The target is the YchJ-like middle NTF2-like domain-containing protein from bacteria.

Target sequence: MRTASTAERLMRSRFSAFAVHDAAYLLRSWHPSTRPEEIDFDPRLRWTRLEILGTTDGTPFHTEGTVEFRAHYTVRGEEGSQHENSRFARVDGAWVYVDAME

Starting nanobody binder: QVQLVESGGGLVQAGGSLRLSCAASRRTISNYDMAWFRQAPGKEREFVAKINFRGDSTTYGDSVKGRFTISRDKGKNTVYLQMDSLKPEDTAVYYCAAGPYGLRDNREHLFGYWGQGTQVTVSS

In silico complex, binder last:
Amino acid sequence: MRTASTAERLMRSRFSAFAVHDAAYLLRSWHPSTRPEEIDFDPRLRWTRLEILGTTDGTPFHTEGTVEFRAHYTVRGEEGSQHENSRFARVDGAWVYVDAME
Amino acid sequence: QVQLVESGGGLVQAGGSLRLSCAASRRTISNYDMAWFRQAPGKEREFVAKINFRGDSTTYGDSVKGRFTISRDKGKNTVYLQMDSLKPEDTAVYYCAAGPYGLRDNREHLFGYWGQGTQVTVSS
């Protein structure tokens, strides 16, 4: 967790955490100002695939970065996807997710 | 599993107002994006409004934009729909729904928890 070297690596680990319903990991890797109080996973929603479309900054030498991605899911067998450009930042040296850019 | 119960429906004359409530139990509404849908007789269920899990972003269907306001009260674990300038076309059963936060997709299939609905009838 605190060893993620880039924003992109953090994004990939968080996608895996959503897929396996690891609420503790997701909450630890979420910026305090935007973090939900708890996470309730809908058992009918399945995250299936993550495509990284691009990044800005977010290297081991940066303190902020963005990751643009398309995350694929199914709900009751129907496919969907969410396209998002997400902001990441360091808090106490560790990369965390902040929010989606407009 | 969150449980949702709508109330506040009824009969109102065109131009009037109603406020619907959706009381949630067993889980806090801060776990979900919360929405209202409606279904008129013989029609498909239609998206009306959504408020995100933090309460700081709202989305409205085109037919209600400017007339309806979704809001929430975390302390009462309740979501509201204020309906102003009601028209006969707003006559429908109104449903409260809860879904996963962070998705911009407003299709009803993404909302996993539903109330039983409350009837709103707008007379001309």
């Amino acid at each position: 967790m605190r060893t993620a070297s880039t924003a992109e690596r953090l994004m990939r680990s968080r996608f895996s955490a959503f897929a396996v319903h690891d609420a503790a990991y997701l909450l630890r890797s979420w910026h305090p100002s935007t973090r939900p109080e708890e996470i309730d996973f809908d058992p009918r929603l399945r995250w299936t695939r993550l495509e990284i479309l691009g990044t800005t900054d977010g290297t081991p030498f940066h303190t902020e970065g963005t990751v643009e991605f398309r995350a694929h899911y199914t709900v009751r067998g129907e496919e969907g996807s969410q396209h998002e450009n997400s902001r990441f930042a360091r808090v106490d040296g560790a990369w965390v997710y902040v929010d989606a850019m407009e | 599993q969150v449980q949702l119960v709508e109330s506040g429906g009824g009969l109102v004359q065109a131009g009037g107002s109603l406020r619907l409530s959706c009381a949630a139990s067993r889980r806090t509404i801060s776990n979900y994006d919360m929405a209202w849908f409606r279904q008129a007789p013989g029609k498909e269920r239609e998206f009306v409004a959504k408020i995100n899990f933090r309460g700081d972003s709202t989305t409205y269907g085109d037919s209600v934009k400017g007339r309806f306001t979704i809001s929430r009260d975390k302390g009462k674990n309740t979501v509201y729909l204020q309906m102003d300038s009601l028209k006969p076309e707003d006559t429908a059963v109104y449903y409260c729904a809860a879904g996963p936060y962070g998705l911009r997709d407003n299709r009803e299939h993404l909302f996993g928890y539903w109330g039983q609905g409350t009837q709103v009838t707008v007379s001309s």

Every structure and binding outcome here is a prediction from a modelled interface, not a measurement.

Problem: What's the binding outcome of p.Arg27Lys, in the binder's CDR1?

Solution: A predicted improvement. Arginine forms a salt bridge with target Asp40, whereas lysine pairs with target Glu38 and rests against it. The positive charge is kept, so the shorter side chain may simply fit this acidic loop better. This variant becomes the template, the best design so far, on which the next is built and judged.

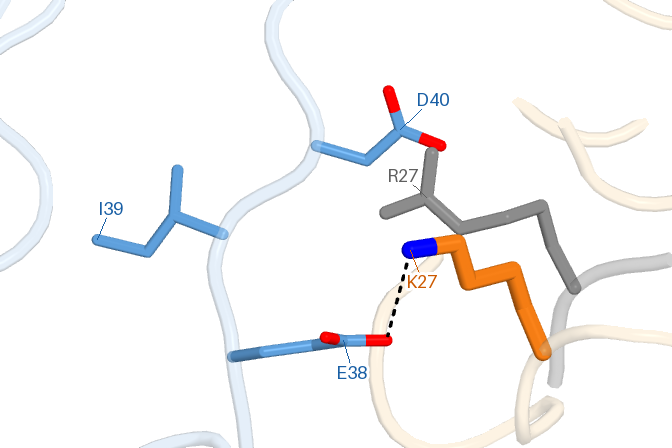
Binder p.Arg27Lys with target Glu38, Ile39 and Asp40, showing the old side chain in gray, the new in orange and the target in blue. Only one of the repeated predictions is pictured each time, with dashes for its possible hydrogen bonds; a bond that most other predictions lack is treated as absent in the text.

Problem: How would you characterise the impact of p.Gly112Leu, in CDR3, on the bound state?

Solution: The modelled bound state is greatly stabilised. Glycine's backbone hydrogen bond to target Arg44 gives way to leucine packing against target Asp42. Binder Tyr101 leaves target Trp30 and gains Phe18 and Phe41, and binder Pro100 meets target Asp40, although binder Asn31 loses contacts with target Glu38. The added side chain may seat CDR3 better against the target's aromatic residues. Leu112 joins the template.

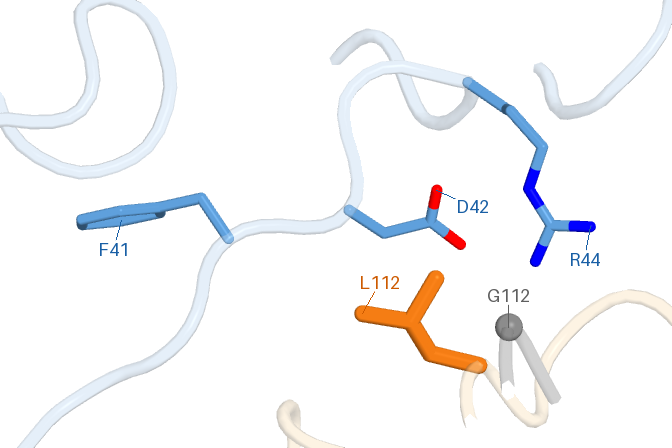
Binder p.Gly112Leu with target Phe41, Asp42 and Arg44.

Problem: Does p.Asp105Pro, in CDR3, make this a weaker binder?

Solution: Yes, it is predicted to be much weaker. Aspartate hydrogen-bonds to target Tyr73, while proline only grazes target Gln82. The binder shifts, and its Tyr101 loses target Phe18 and Phe41. Both the missing polar group and proline's rigid backbone could be responsible.

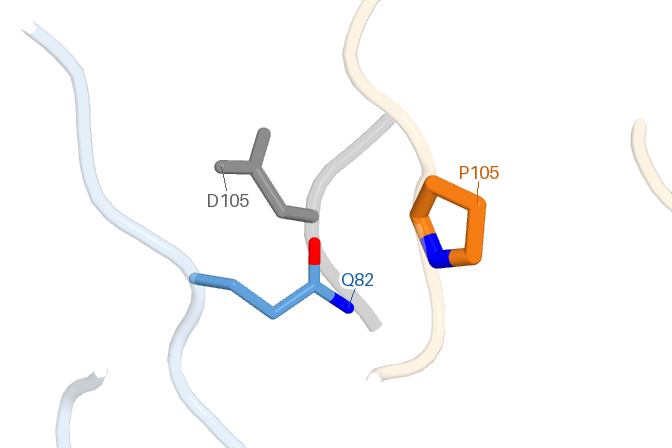
Binder p.Asp105Pro with target Gln82, the old binder overlaid on the new pose.

Problem: What does p.Leu112Tyr, in CDR3, do to affinity for the target?

Solution: It sharply reduces predicted affinity. Tyrosine still lies against target Asp42 and adds a hydrogen bond to the backbone of target Asp40. However, binder Pro100 loses target Asp40 and binder Tyr101 loses target Phe41. The larger ring seems to disturb more than its new bond repays.

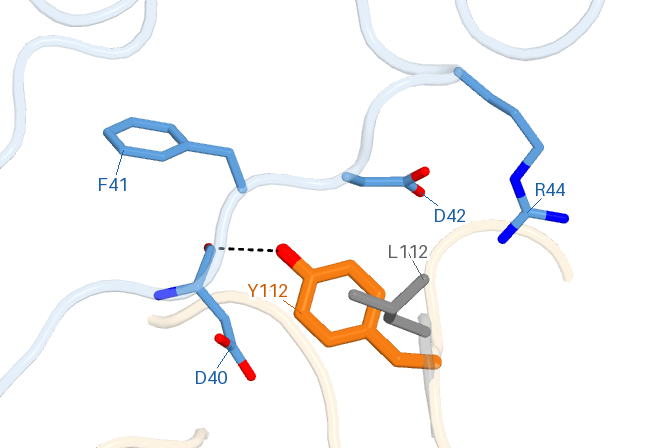
Binder p.Leu112Tyr with target Asp40, Phe41, Asp42 and Arg44.

Problem: Should p.Phe53Ser, in CDR2, be considered a gain-of-binding variant?

Solution: No, a large loss is predicted. Phenylalanine rests on target Pro36, a good nonpolar partner for an aromatic ring, while serine makes no lasting contact and is probably too small to reach. Binder Tyr101 also comes away from target Phe18 and Phe41.

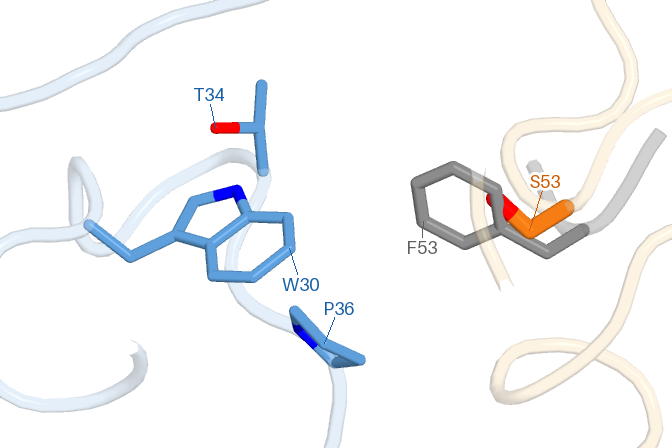
Binder p.Phe53Ser with target Trp30, Thr34 and Pro36.

Problem: Say p.Tyr101Ser goes into CDR3. Gain, loss, or no real change in binding?

Solution: A large predicted loss. Tyrosine nestles among target Phe18, Phe41, Asp42, Leu45 and Trp47, and hydrogen-bonds to the Asp42 backbone. Serine merely brushes target Pro36, which presumably leaves this mostly hydrophobic patch unfilled.

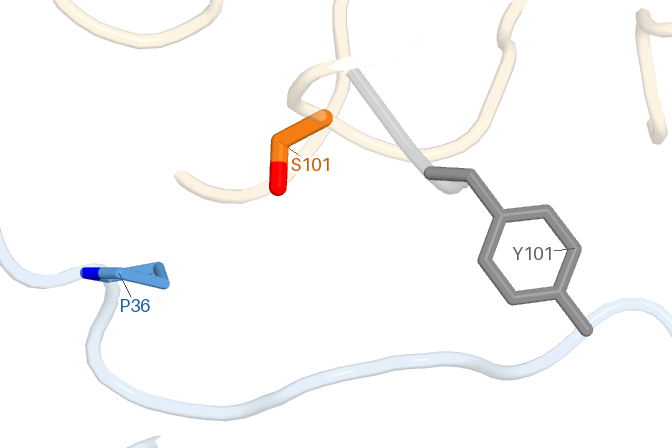
Binder p.Tyr101Ser with target Pro36, the old binder overlaid on the new pose.

Problem: What's the binding outcome of p.Arg54Tyr, in CDR2?

Solution: A large predicted reduction. Both side chains touch target Thr34, and the only contact lost is between binder His109 and target Arg76, so the contacts explain little. Removing a positive charge may matter against so acidic a site.

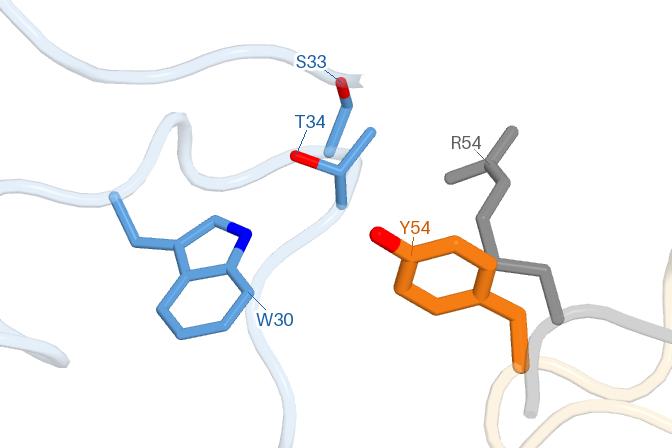
Binder p.Arg54Tyr with target Trp30, Ser33 and Thr34.

Problem: How does p.Tyr32Trp, in CDR1, affect the bound state?

Solution: The modelled bound state is strongly destabilised. Tyrosine lies against target Asp40 and hydrogen-bonds to it, whereas tryptophan only skims target Asp42. The binder moves, and its Lys27 loses the salt bridge to target Glu38. The bulkier ring probably cannot fit where tyrosine does.

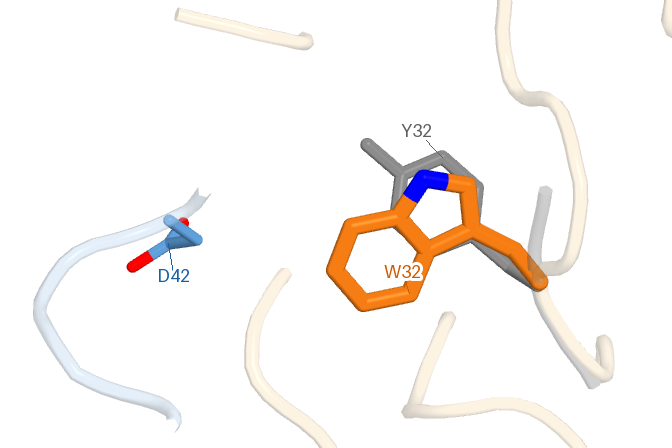
Binder p.Tyr32Trp with target Asp42, the old binder overlaid on the new pose.

Problem: Does p.Leu112Ser, in CDR3, make this a weaker binder?

Solution: Yes, weaker by prediction. Serine hydrogen-bonds to target Asp42 instead of packing against it. As with tyrosine here, binder Pro100 loses target Asp40 and binder Tyr101 loses target Phe41. Leucine's advantage over glycine, tyrosine and serine suggests that moderate nonpolar bulk holds the loop in place.

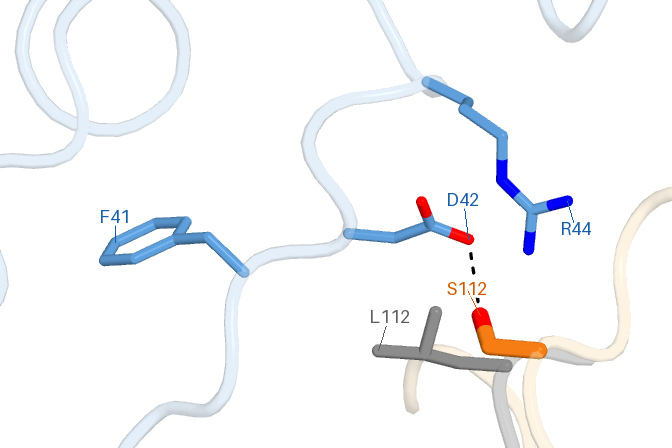
Binder p.Leu112Ser with target Phe41, Asp42 and Arg44.

Problem: A basic question: what does p.His109Leu, in CDR3, do to affinity?

Solution: It raises predicted affinity. Leucine keeps histidine's backbone hydrogen bond to target Arg44 and its contact with target Val75, but touches target Glu78 in place of Arg76. Binder Asn31 also regains packing with target Glu38. An aliphatic side chain may be the better match for the nonpolar valine. Leu109 is carried forward.

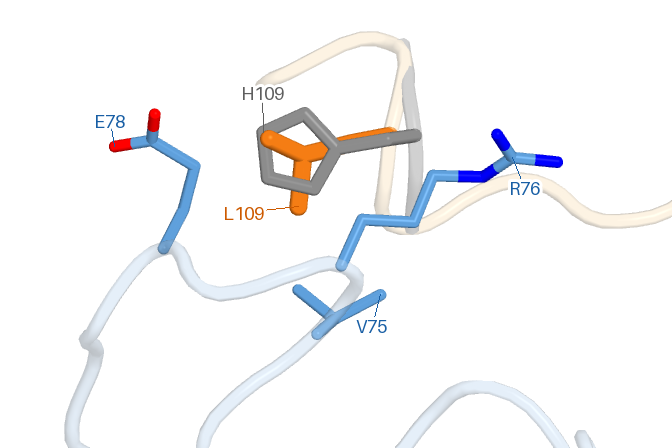
Binder p.His109Leu with target Val75, Arg76 and Glu78.

Problem: Should p.Arg107Lys, in CDR3, count as a gain-of-binding variant?

Solution: No, it is expected to lose binding. Arginine hydrogen-bonds to the backbone of target Glu79, while lysine finds no stable partner. Since the charge is unchanged, arginine's reach and broad hydrogen-bonding tip are probably what count.

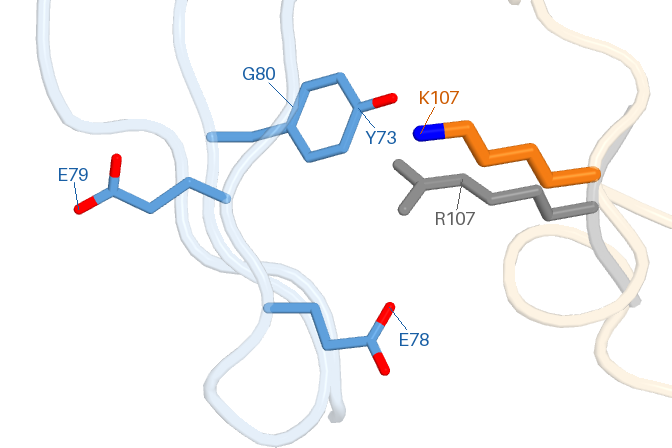
Binder p.Arg107Lys with target Tyr73, Glu78, Glu79 and Gly80.

Problem: Suppose CDR3 carries p.Leu109Trp. Gain, loss, or no real change?

Solution: A large computed loss. Tryptophan retains the contacts with target Arg44 and Val75 but, like histidine, meets target Arg76 rather than Glu78. Binder Asn31 loses its packing with target Glu38. This spot appears to prefer a compact aliphatic group to either ring.

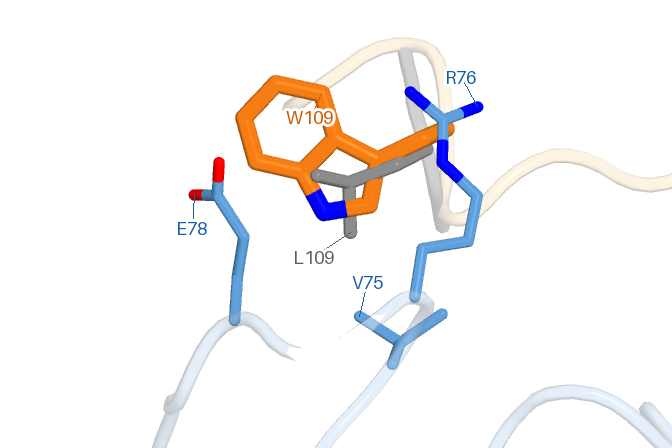
Binder p.Leu109Trp with target Val75, Arg76 and Glu78.

Problem: What's the binding outcome of p.Gly99Arg, in CDR3?

Solution: A predicted improvement. Neither residue holds a contact with the target, so the effect looks indirect. Binder Pro100 gains target Phe41, while binder Leu103 and Tyr113 lose packing with target Trp47 and Asp40, respectively. Arginine might stiffen the loop or complement the acidic surface, but the contacts do not settle this. Arg99 enters the template.

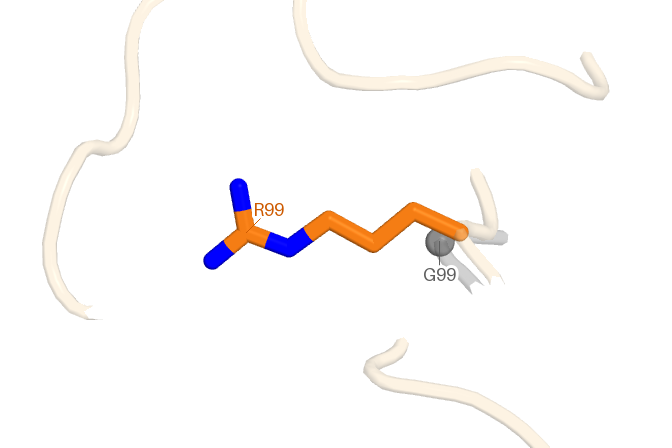
Binder p.Gly99Arg, with no target residue near enough to draw.

Problem: How would you characterise the impact of p.Tyr101Lys, in CDR3, on the bound state?

Solution: It is predicted to be greatly destabilised, though the variant cannot be placed reliably on the target, so its contacts are unknown. A charged, flexible chain is plausibly a poor replacement for a ring lodged among target Phe18, Phe41, Leu45 and Trp47.

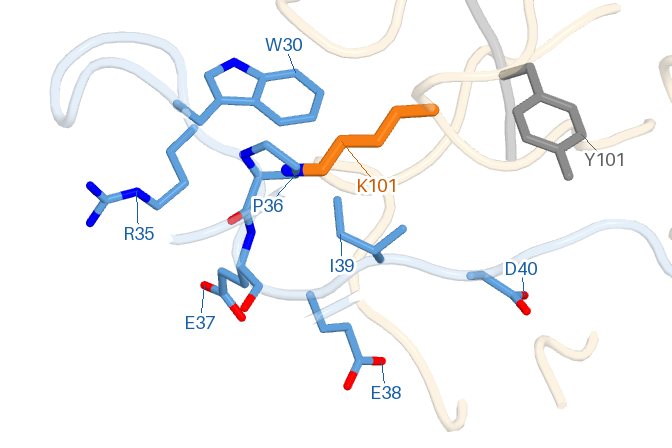
Binder p.Tyr101Lys overlaid on the earlier design's pose, with target Trp30 and Arg35 through Asp40.

Problem: Does p.Leu103Val, in CDR3, make this a weaker binder?

Solution: Yes, predicted binding is weaker. Leucine leans on target Gln82, whereas valine contacts target Leu45, Trp47 and Tyr73. Meanwhile binder Tyr101 loses its hold on target Phe41 and Asp42. Valine branches close to the backbone and may gain its own packing at that neighbour's expense.

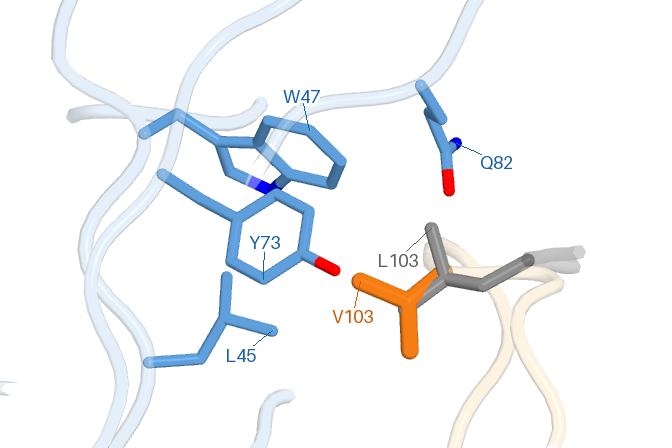
Binder p.Leu103Val with target Leu45, Trp47, Tyr73 and Gln82.

Problem: What does p.Phe53Trp, in CDR2, do to affinity for the target?

Solution: It leaves predicted affinity about the same. Both rings sit against target Trp30 and Pro36, although binder Asn31 loses a hydrogen bond to the backbone of target Glu38. Either aromatic seems to supply the surface that serine lacks. The template keeps Phe53.

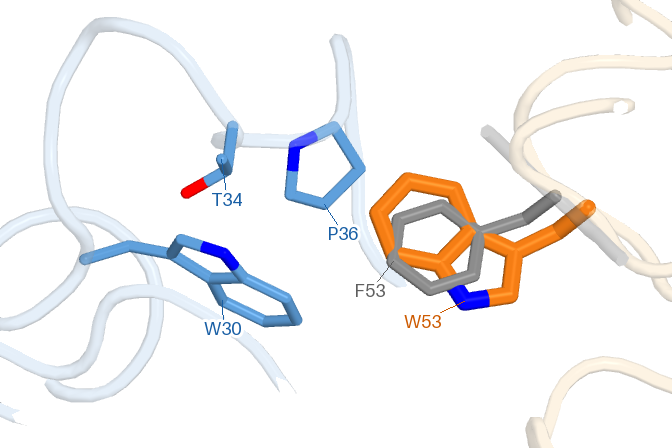
Binder p.Phe53Trp with target Trp30, Thr34 and Pro36.

Problem: Should p.Thr28Ser, in CDR1, be considered a gain-of-binding variant?

Solution: No, the substitution is predicted to be neutral. Both residues make only glancing contact with target Glu37, so threonine's extra methyl group probably contributes little. The template is unchanged.

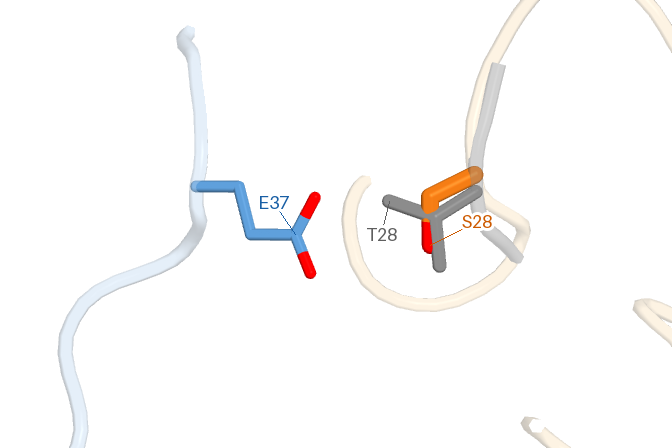
Binder p.Thr28Ser with target Glu37.

Problem: Say p.Leu103Phe goes into CDR3. Gain, loss, or no real change?

Solution: No real change is predicted. Phenylalanine keeps target Gln82 and adds target Leu45, Trp47 and Tyr73. However, binder Asp105 loses its hydrogen bond to target Tyr73, and binder Arg107 bonds there instead of to the backbone of target Glu79. The gains and losses may cancel, and the template retains Leu103.

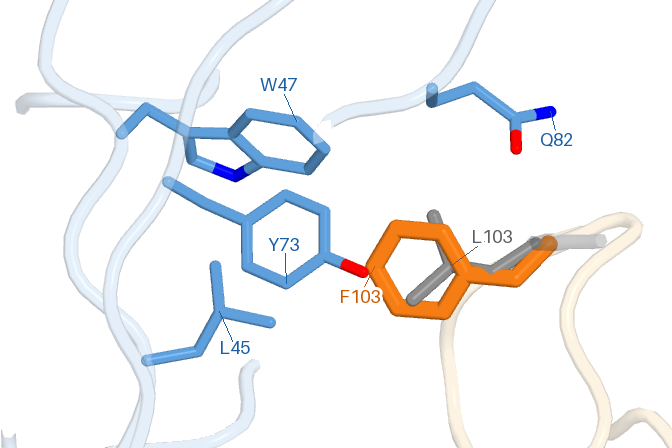
Binder p.Leu103Phe with target Leu45, Trp47, Tyr73 and Gln82.

Problem: What's the binding outcome of p.Tyr32Phe, in CDR1?

Solution: A predicted reduction. The ring still rests on target Asp40, but the hydrogen bond disappears with the hydroxyl. Binder Lys27 switches from target Glu38 to Asp40, and binder Tyr101 loses target Phe18 and Phe41. The hydroxyl likely helps keep the wider interface aligned.

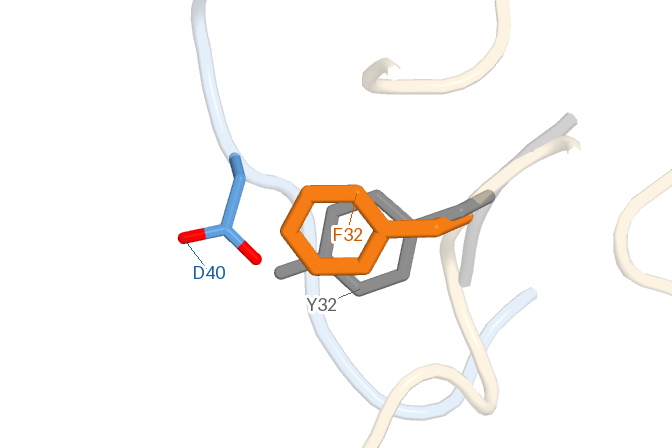
Binder p.Tyr32Phe with target Asp40.

The best design overall combines p.Arg27Lys, p.Gly99Arg, p.His109Leu and p.Gly112Leu. It is predicted to bind far better than the starting nanobody, and its interface is modelled with confidence.

Final sequence: QVQLVESGGGLVQAGGSLRLSCAASRKTISNYDMAWFRQAPGKEREFVAKINFRGDSTTYGDSVKGRFTISRDKGKNTVYLQMDSLKPEDTAVYYCAARPYGLRDNRELLFLYWGQGTQVTVSS

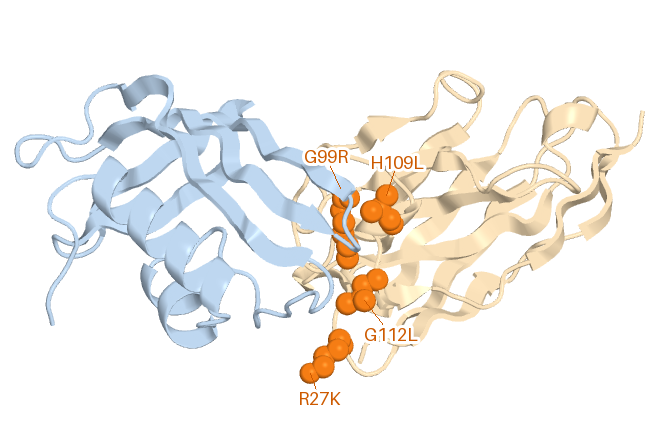
The final complex, with the target pale blue, the binder pale orange and the side chains that differ from the start as orange spheres.

Against this target, the predictions favor an interface built around binder Tyr101, with its ring among target Phe18, Phe41, Leu45 and Trp47 and a hydrogen bond to the target's Asp42 backbone. Elsewhere in CDR3, they favor leucines at 109 and 112 for packing, Asp105 and Arg107 for hydrogen bonds to target Tyr73 and Glu79, and arginine over glycine at 99. Binder position 103 accepts leucine or phenylalanine, but fares worse with valine.

In CDR1, the preferred partners for target Glu38 and Asp40 are binder Lys27 and Tyr32, hydroxyl included. CDR2 does best with an aromatic residue at 53, against target Trp30 and Pro36, and with arginine kept at 54.

The predictions argue against serine at binder positions 53, 101 or 112, lysine at 101 or 107, proline at 105, and oversized rings at 32, 109 or 112. Many of the variants predicted to bind less well pull binder Tyr101 off target Phe41, so a new contact is best judged by what it costs that central packing.